The site on this CoA-binding protein posed a problem of mixed chemistry. Its helices and loops placed several arginines beside valines and other nonpolar residues, so a partner had to cover greasy surface while accommodating charge. The starting partner was a 64-residue minibinder with three helices.

Target sequence: MSADAVQRKDVLDNAKVIAVVGLSNDPTRASNRIGRYLQQQGYQVVPVNPNLTEVLGEKCYPDLQSIPVAIDLVDVFRRSEAVYDIVKAAQEKGVPVVWTQVGVHCDEESQQLAQDNNMTLIENACIMVEHRNLCK

Starting binder sequence: QYLDFDGFTDEQFDLFMDIYYEFLMNGIRVSPEWIKFVYDLIKEHKDKEEVINIIFRNFKKFAQ

Predicted structure:
Amino acid sequence: MSADAVQRKDVLDNAKVIAVVGLSNDPTRASNRIGRYLQQQGYQVVPVNPNLTEVLGEKCYPDLQSIPVAIDLVDVFRRSEAVYDIVKAAQEKGVPVVWTQVGVHCDEESQQLAQDNNMTLIENACIMVEHRNLCK
Amino acid sequence: QYLDFDGFTDEQFDLFMDIYYEFLMNGIRVSPEWIKFVYDLIKEHKDKEEVINIIFRNFKKFAQ
């Protein structure tokens, strides 16, 4: 098992509460289907979408800062241009892990911010695929 | 997975993820060549059904 796979497995095994940024309420969208997968695996999913109030039977928050509970991992369904602000919000809320989906990359500023604050960045990977391969 | 979607709108990103999910759930292997091909099609403003149909017509290319 590669060092990346060991890290990803450790993150997934230890996480309990996952905030999903960009979670859609449309059940045909990938973000909704992956959010449902995470619920089915026993994670508490906290939807983050400024346009919604409820998703997958859970209260939906407009941003990370408004979530009233501790978050173990932020799963990002947003374009790469949004990533720095999400990493910064995660840092300010004390979230130890940020995970970006396929095609979403962390720029140098995001990587530096995470390094300076002992955060883990997992980028450009489908969390559902990684969970199926590493935790089942 | 080397490709950054920097030129996508939010709608194009969502479309890519929906297509990616469909192929994963059907057990079809997704390669870097597949990702580039789909990215290029979405940049040409093709919709989900058009992209899927084009990929199936080219399936042999991506299976090798």

Binding was never measured; all structures and outcomes here were computed. Each mutant was built on and compared with the template, the best design up to that point, and its mutations were carried forward only if it became the new template.

## Mutant 1

For the binder carrying p.Phe13Gln + p.Tyr21Asp, predicted association was strongly disfavored. In the first helix, Phe13 had rested against target Phe77, Arg78, Arg79 and Val104, and Tyr21 against target Ala30, Arg33, Ile34 and Met128. No reliable pose emerged, probably because smaller polar groups could not cover these patches.

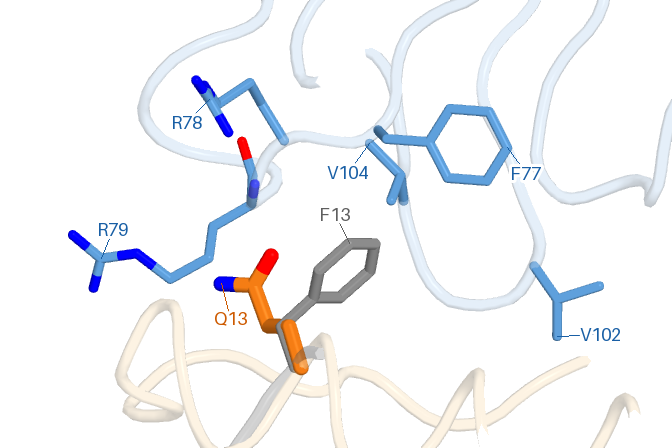
The p.Phe13Gln mutation, laid onto the template's pose, with the old side chain gray, the new one orange and target Phe77, Arg78, Arg79 and Val104 blue. Each close-up shows one of several predicted models, with close polar atoms joined by dashes; the text counts only contacts that most of the models share.

## Mutant 2

With p.Phe5Val + p.Glu22Gly, the binder was predicted to bind more loosely. Phe5, in the N-terminal loop, had touched target Gly103 and shared a backbone hydrogen bond with it, while Glu22 had formed a salt bridge with target Arg33. The pose became uncertain, and either mutation could have been responsible.

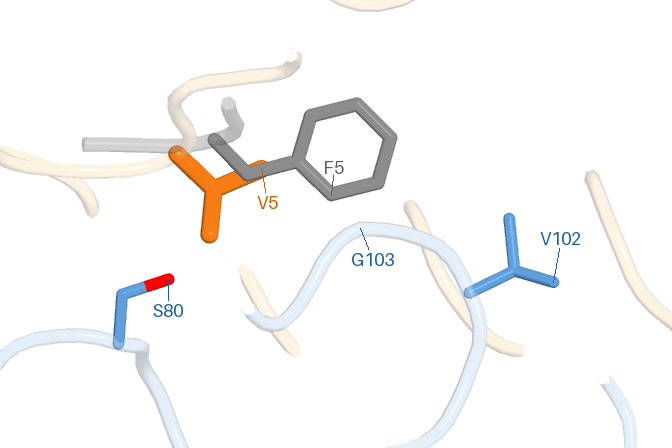
The p.Phe5Val mutation near target Ser80, Val102 and Gly103.

## Mutant 3

For p.Tyr2Phe + p.Phe13Ala + p.Tyr20His, the computed outcome was negative, with no dependable pose. Tyr2 had only grazed the target, whereas Tyr20 had lain against target Val102 and Cys126. Reducing Phe13 to a methyl group was a plausible, though untested, cause.

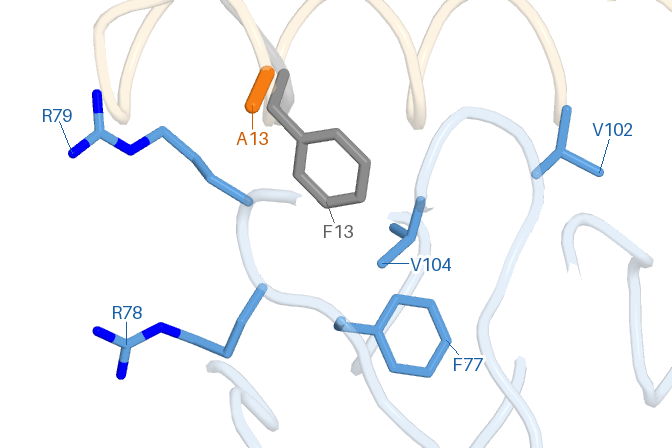
The p.Phe13Ala mutation near target Phe77, Arg79 and Val104.

## Mutant 4

For p.Leu3Val + p.Tyr20His + p.Leu24Ala, predicted association was strongly favored, and this mutant became the template. Val3 kept the backbone bond to target His105, and His20 still met target Val102 and Cys126. Ala24 gave up leucine's packing against target Val129 but gained a backbone hydrogen bond to target Arg132. Smaller side chains may have let the helix settle better, although no mutation could be credited individually.

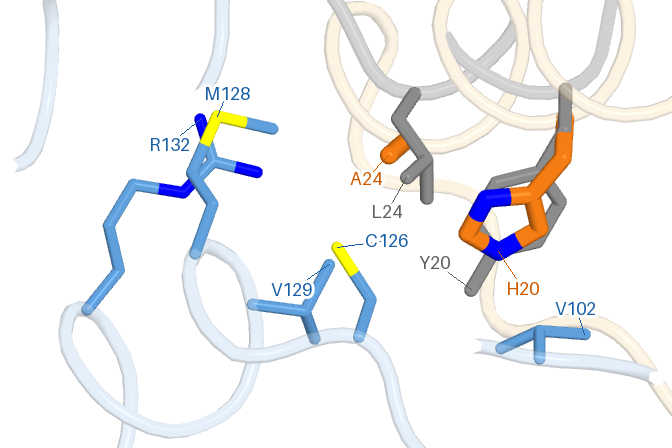
The p.Tyr20His + p.Leu24Ala mutations near target Val102, Cys126, Val129 and Arg132.

## Mutant 5

Once p.Asp6Glu + p.Phe8Ile + p.Phe16Ile was introduced, modelled binding loosened. Glu6 still placed negative charge near target Glu81, and Ile8 retained the backbone bond to target Arg79. Ile16 lost the ring's contact with target Val102, perhaps for lack of reach, and binder Asp4 lost its bond to target Ser80.

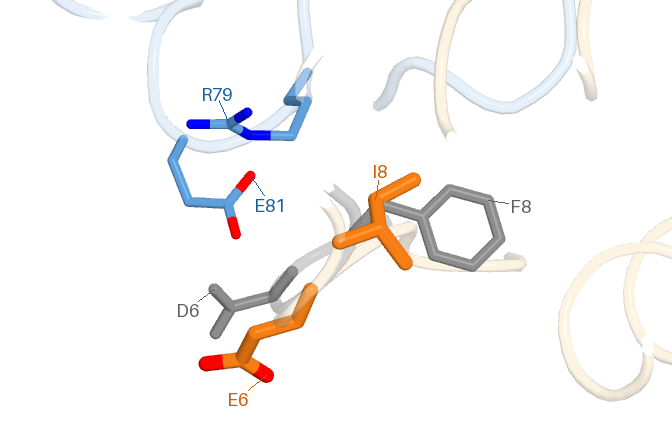
The p.Asp6Glu + p.Phe8Ile mutations near target Arg79 and Glu81.

## Mutant 6

For p.Asp6Arg, the computed outcome was flat, and the template stood. Arginine removed the like-charge pairing with target Glu81 and lay against that residue. However, binder Val3 and Asp4 lost their hydrogen bonds to target His105 and Ser80, which may have cancelled any benefit.

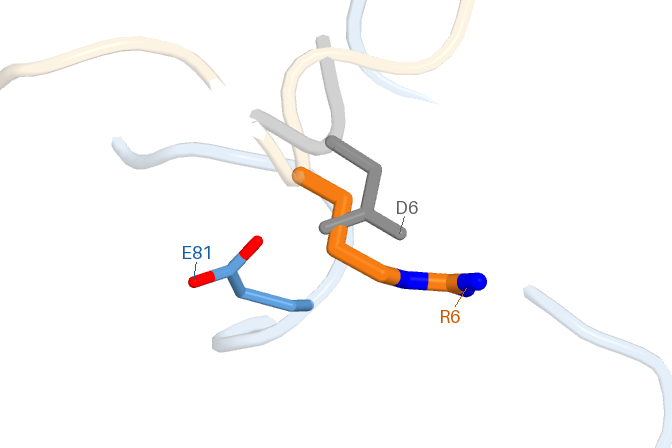
The p.Asp6Arg mutation beside target Glu81.

## Mutant 7

For p.Asp4Leu + p.Asp18Gln, predicted association was heavily disfavored. Leu4 traded the hydrogen bond to target Ser80 for contact with target Glu81. In the first helix, Gln18 preserved a bond to the backbone of target Ala30, but this neutral amide could not reproduce aspartate's salt bridge with target Arg29.

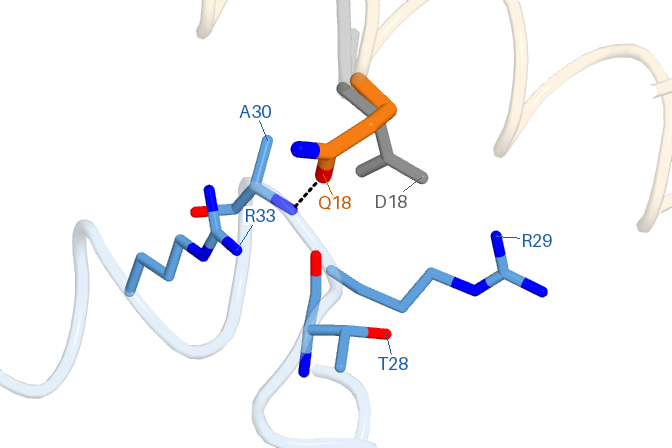
The p.Asp18Gln mutation near target Arg29 and Ala30.

## Mutant 8

With p.Glu11Tyr + p.Ala24Asp, the binder was expected to bind much more loosely, and no trustworthy pose was found. Tyrosine removed the salt bridge from Glu11 to target Arg29. Aspartate put a charge near target Met128 and Val129, where shedding its water may have been costly.

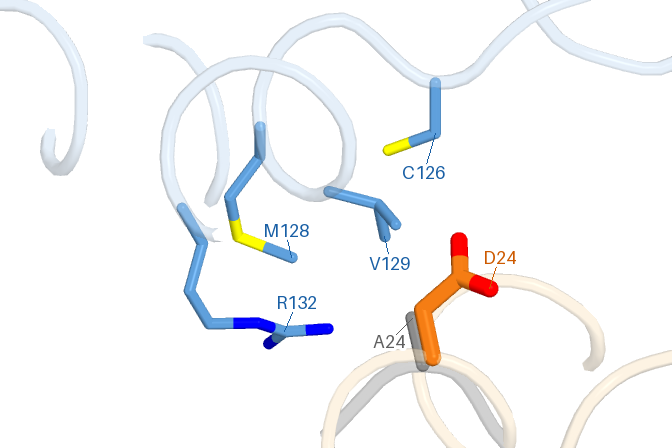
The p.Ala24Asp mutation near target Met128, Val129 and Arg132.

## Mutant 9

For p.Pro32Asp, the computed outcome was positive, making this the template. Proline, in the second helix, had made no lasting target contact, whereas aspartate formed a hydrogen bond with target Asn124, the likely source of the gain. The backbone bond to target Arg132 passed from binder Ala24 to Met25, and binder Glu22 lost its salt bridge.

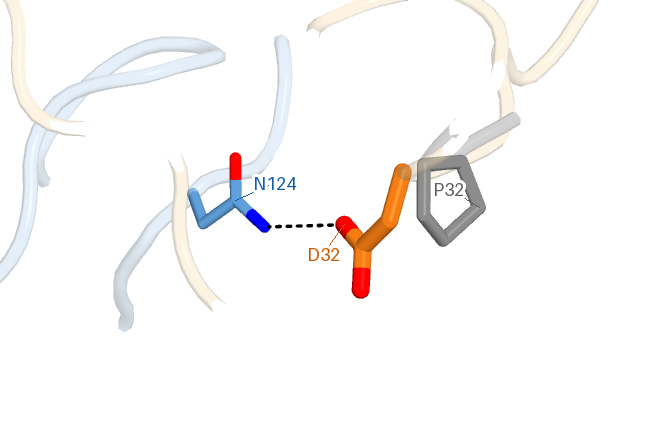
The p.Pro32Asp mutation beside target Asn124.

## Mutant 10

For p.Met17Asn + p.Phe59Tyr, predicted association was favored, and both mutations were retained. Met17 had touched target Gln101, but Asn17 merely brushed target Ala30. Position 59, in the third helix, had no stable target contact with either ring. These contacts did not explain the gain, although binder Asp6 newly bonded to the backbone of target Glu81.

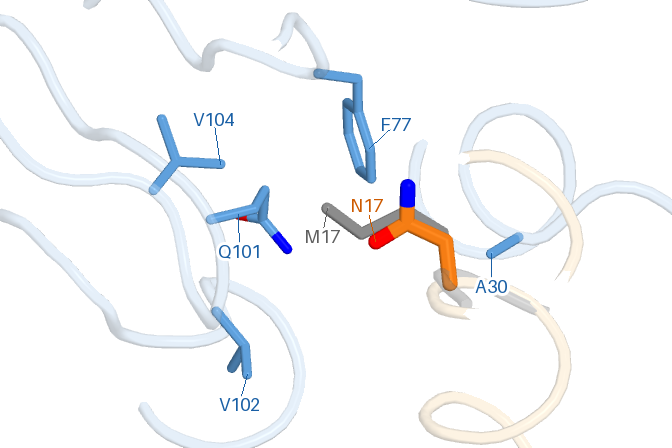
The p.Met17Asn mutation near target Ala30, Phe77 and Gln101.

## Mutant 11

Once p.Tyr2Asn + p.Ala24Glu was introduced, predicted binding weakened. Asn2 maintained contact with target His105, and Glu24 gained packing against target Val129 and a salt bridge with target Arg132. Yet binder His20, Tyr21 and Met25 lost contacts with target Val102, Ala30 and Arg132, respectively, suggesting that the longer side chain disturbed its neighbors.

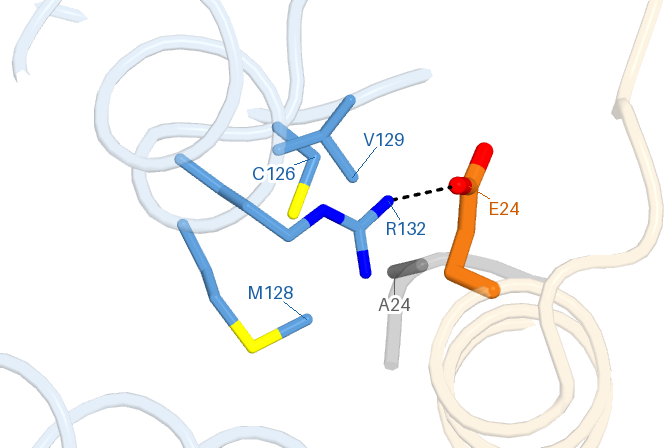
The p.Ala24Glu mutation near target Val129 and Arg132.

## Mutant 12

For p.Phe16Trp + p.Gly27Leu, the computed outcome was strongly negative. Trp16 added a hydrogen bond to the backbone of target Val102 and reached target Gly103. In the loop after the first helix, however, Leu27 lost glycine's backbone bond to target Asn133. That turn may have needed glycine's flexibility, or the larger ring may have crowded the interface.

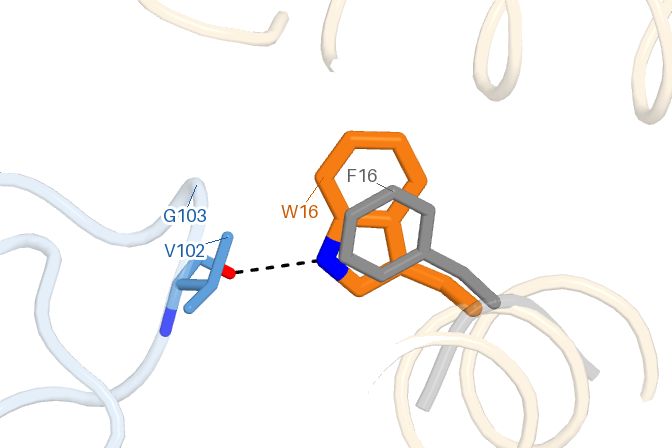
The p.Phe16Trp mutation beside target Val102 and Gly103.

## Mutant 13

For p.Asp18Leu, predicted association was strongly disfavored, and the binder had no convincing pose. Leucine resembles aspartate in shape but could neither pair with target Arg29 nor offer a side-chain hydrogen bond to target Ala30. This lone mutation pointed to the carboxylate as an anchor.

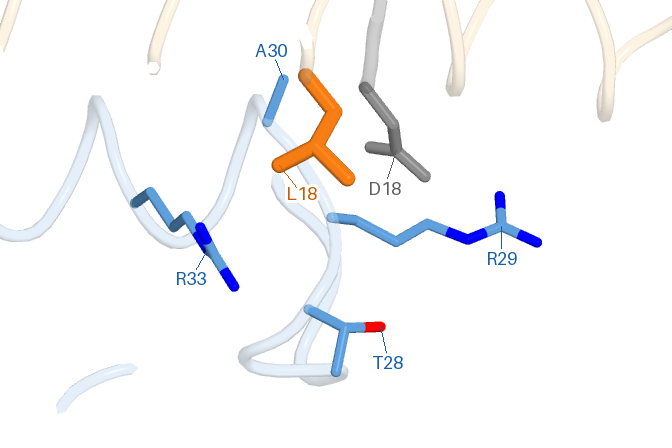
The p.Asp18Leu mutation near target Arg29 and Ala30.

## Mutant 14

With p.Asp18Tyr + p.Tyr21Met, modelled binding became far looser and the pose shifted. Met21 covered the same patch as tyrosine, but Tyr18 only skimmed target Thr28 and Ala30. The missing salt bridge to target Arg29 was again the likelier cause.

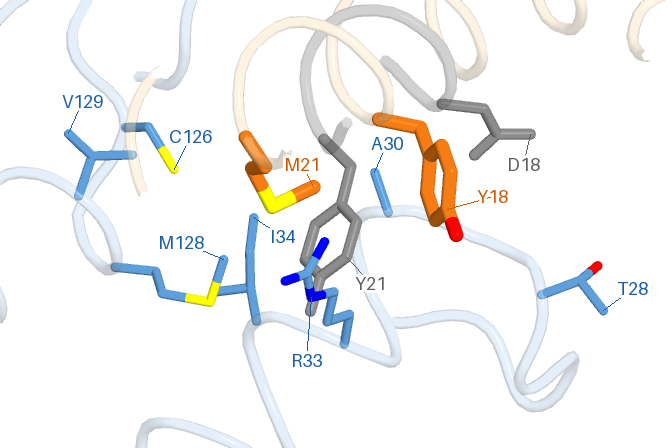
The p.Asp18Tyr + p.Tyr21Met mutations near target Thr28, Ala30, Arg33, Ile34 and Met128.

## Mutant 15

For p.Asp6Gln + p.Thr9Asp + p.Phe13Asn, the computed outcome was negative. Gln6 lost the bonds to the backbone of target Ser80 and Glu81, and Asp9 lost the backbone bond to target Arg79. Asn13 scarcely reached the patch around target Phe77, consistent with a need for a broad nonpolar face.

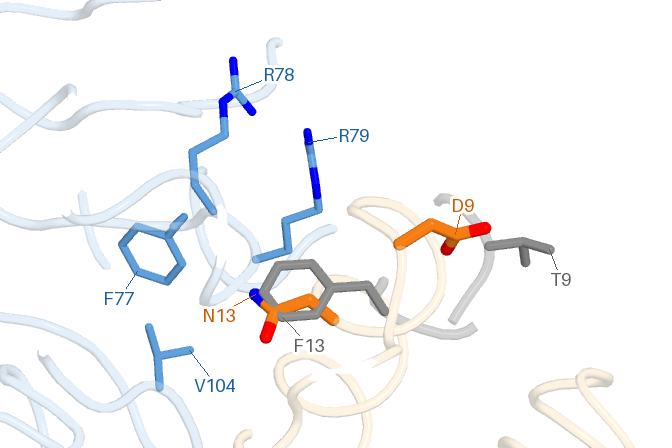
The p.Thr9Asp + p.Phe13Asn mutations near target Phe77, Arg79 and Val104.

## Mutant 16

For p.Phe8Leu + p.Ala24Ser + p.Arg29Ala, predicted association was disfavored. Leu8 kept its backbone bond to target Arg79, and Ser24 made one to target Arg132 as binder Met25 lost its own. Truncating the binder's Arg29 removed a salt bridge with target Glu130 and packing against target Asn133, probably the larger cost.

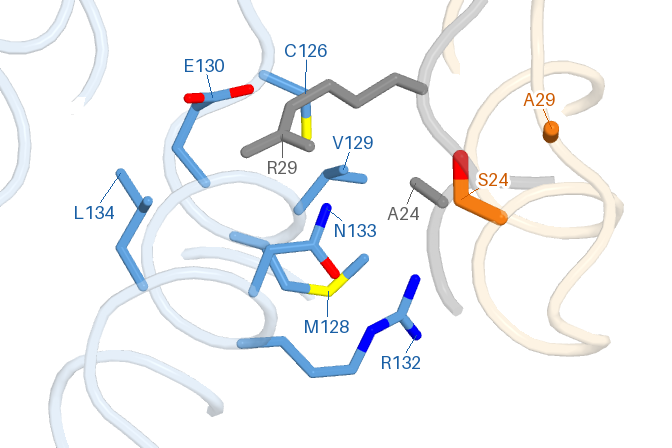
The p.Ala24Ser + p.Arg29Ala mutations near target Glu130, Arg132 and Asn133.

## Mutant 17

Once p.Val3Ile + p.Phe13Met + p.Ile35Phe was introduced, predicted binding loosened sharply. Ile3 regained the backbone bond to target His105, but Met13 packed only against target Arg79. In the second helix, Phe35 lost isoleucine's contacts with target Val102 and Gly103. Both replacements remained hydrophobic, so shape apparently mattered too.

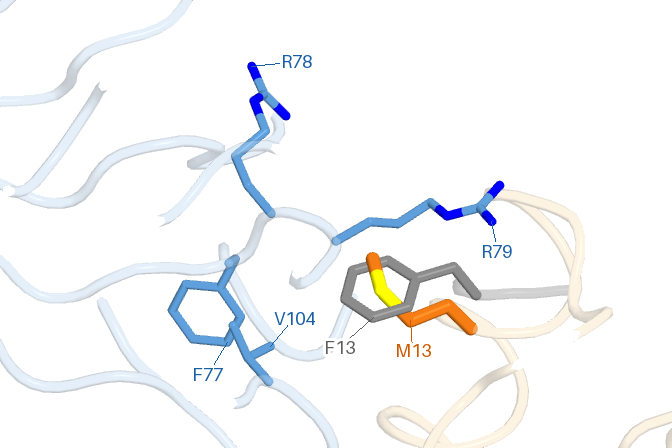
The p.Phe13Met mutation near target Phe77, Arg79 and Val104.

## Mutant 18

For p.Tyr2Pro + p.Phe5Leu + p.Phe8Leu, the computed outcome was positive, and the mutant became the template. Pro2 largely withdrew from target His105, while binder Val3 and Asp4 engaged it. Leu5 exchanged packing against target Arg79 and Val104 for a backbone bond with target Gly103, and Leu8 still bonded to target Arg79. Together, the smaller residues may have seated the loop better.

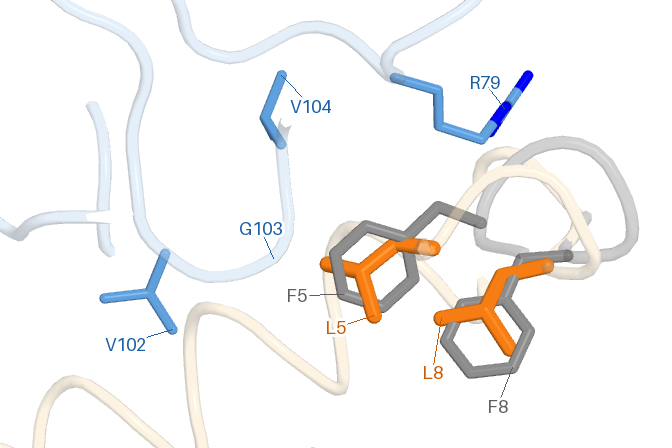
The p.Phe5Leu + p.Phe8Leu mutations near target Arg79, Gly103 and Val104.

## Mutant 19

For p.Asp6Arg + p.Ile55Ala, predicted association was disfavored. Arg6 still touched target Ser80 and Glu81 but lost aspartate's bonds to their backbone, which had been absent when this mutation proved neutral. Binder Thr9 also lost its bond to target Arg79. Position 55 had no persistent target contact, though alanine there may have loosened the binder's own fold.

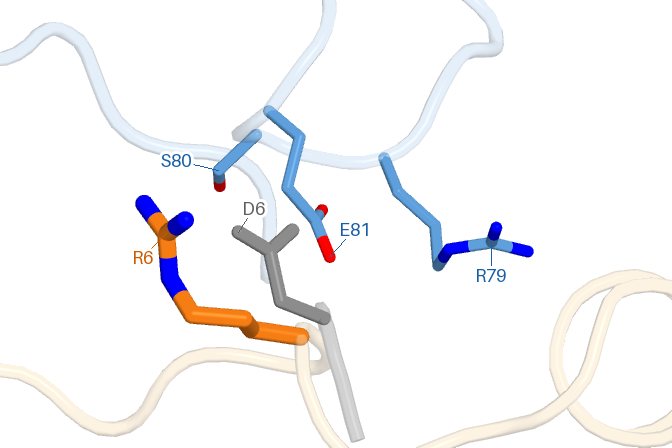
The p.Asp6Arg mutation near target Arg79, Ser80 and Glu81.

## What the target favored

Mutant 18 was the best design, with a confidently modelled interface and far better predicted binding than the start. It carried p.Tyr2Pro + p.Leu3Val + p.Phe5Leu + p.Phe8Leu + p.Met17Asn + p.Tyr20His + p.Leu24Ala + p.Pro32Asp + p.Phe59Tyr.

Final binder sequence: QPVDLDGLTDEQFDLFNDIHYEFAMNGIRVSDEWIKFVYDLIKEHKDKEEVINIIFRNYKKFAQ

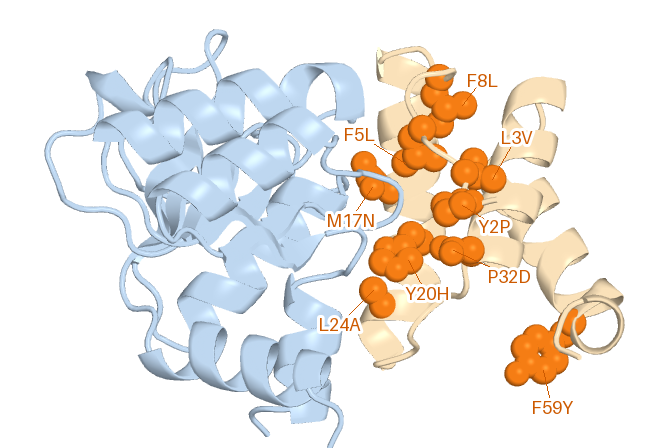
The final complex, with the target pale blue, the binder pale orange and side chains differing from the start as orange spheres.

The predictions favored a first helix that presented acids and rings. Binder Asp18 paired with target Arg29, alongside binder Asp14, while binder Asp10 paired with target Arg79. Binder Phe13 covered the patch around target Phe77 and Val104, binder Tyr21 covered target Ile34 and Met128, and binder Phe16 and His20 met target Val102.

Around this helix, the models favored alanine at binder position 24 and leucines at 5 and 8 in a loop held largely by backbone bonds. They also favored binder Asp6 near the backbone of target Ser80, binder Gly27 and Arg29 facing target Asn133 and Glu130, binder Asp32 bonding to target Asn124, and binder Ile35 against target Val102.

The changes to avoid were loss of the acid at binder position 18, loss of the ring at 13, and polar or charged replacements at 24, although only the first was tested in isolation. A new salt bridge or hydrogen bond did not ensure better predicted binding when established contacts were lost with it.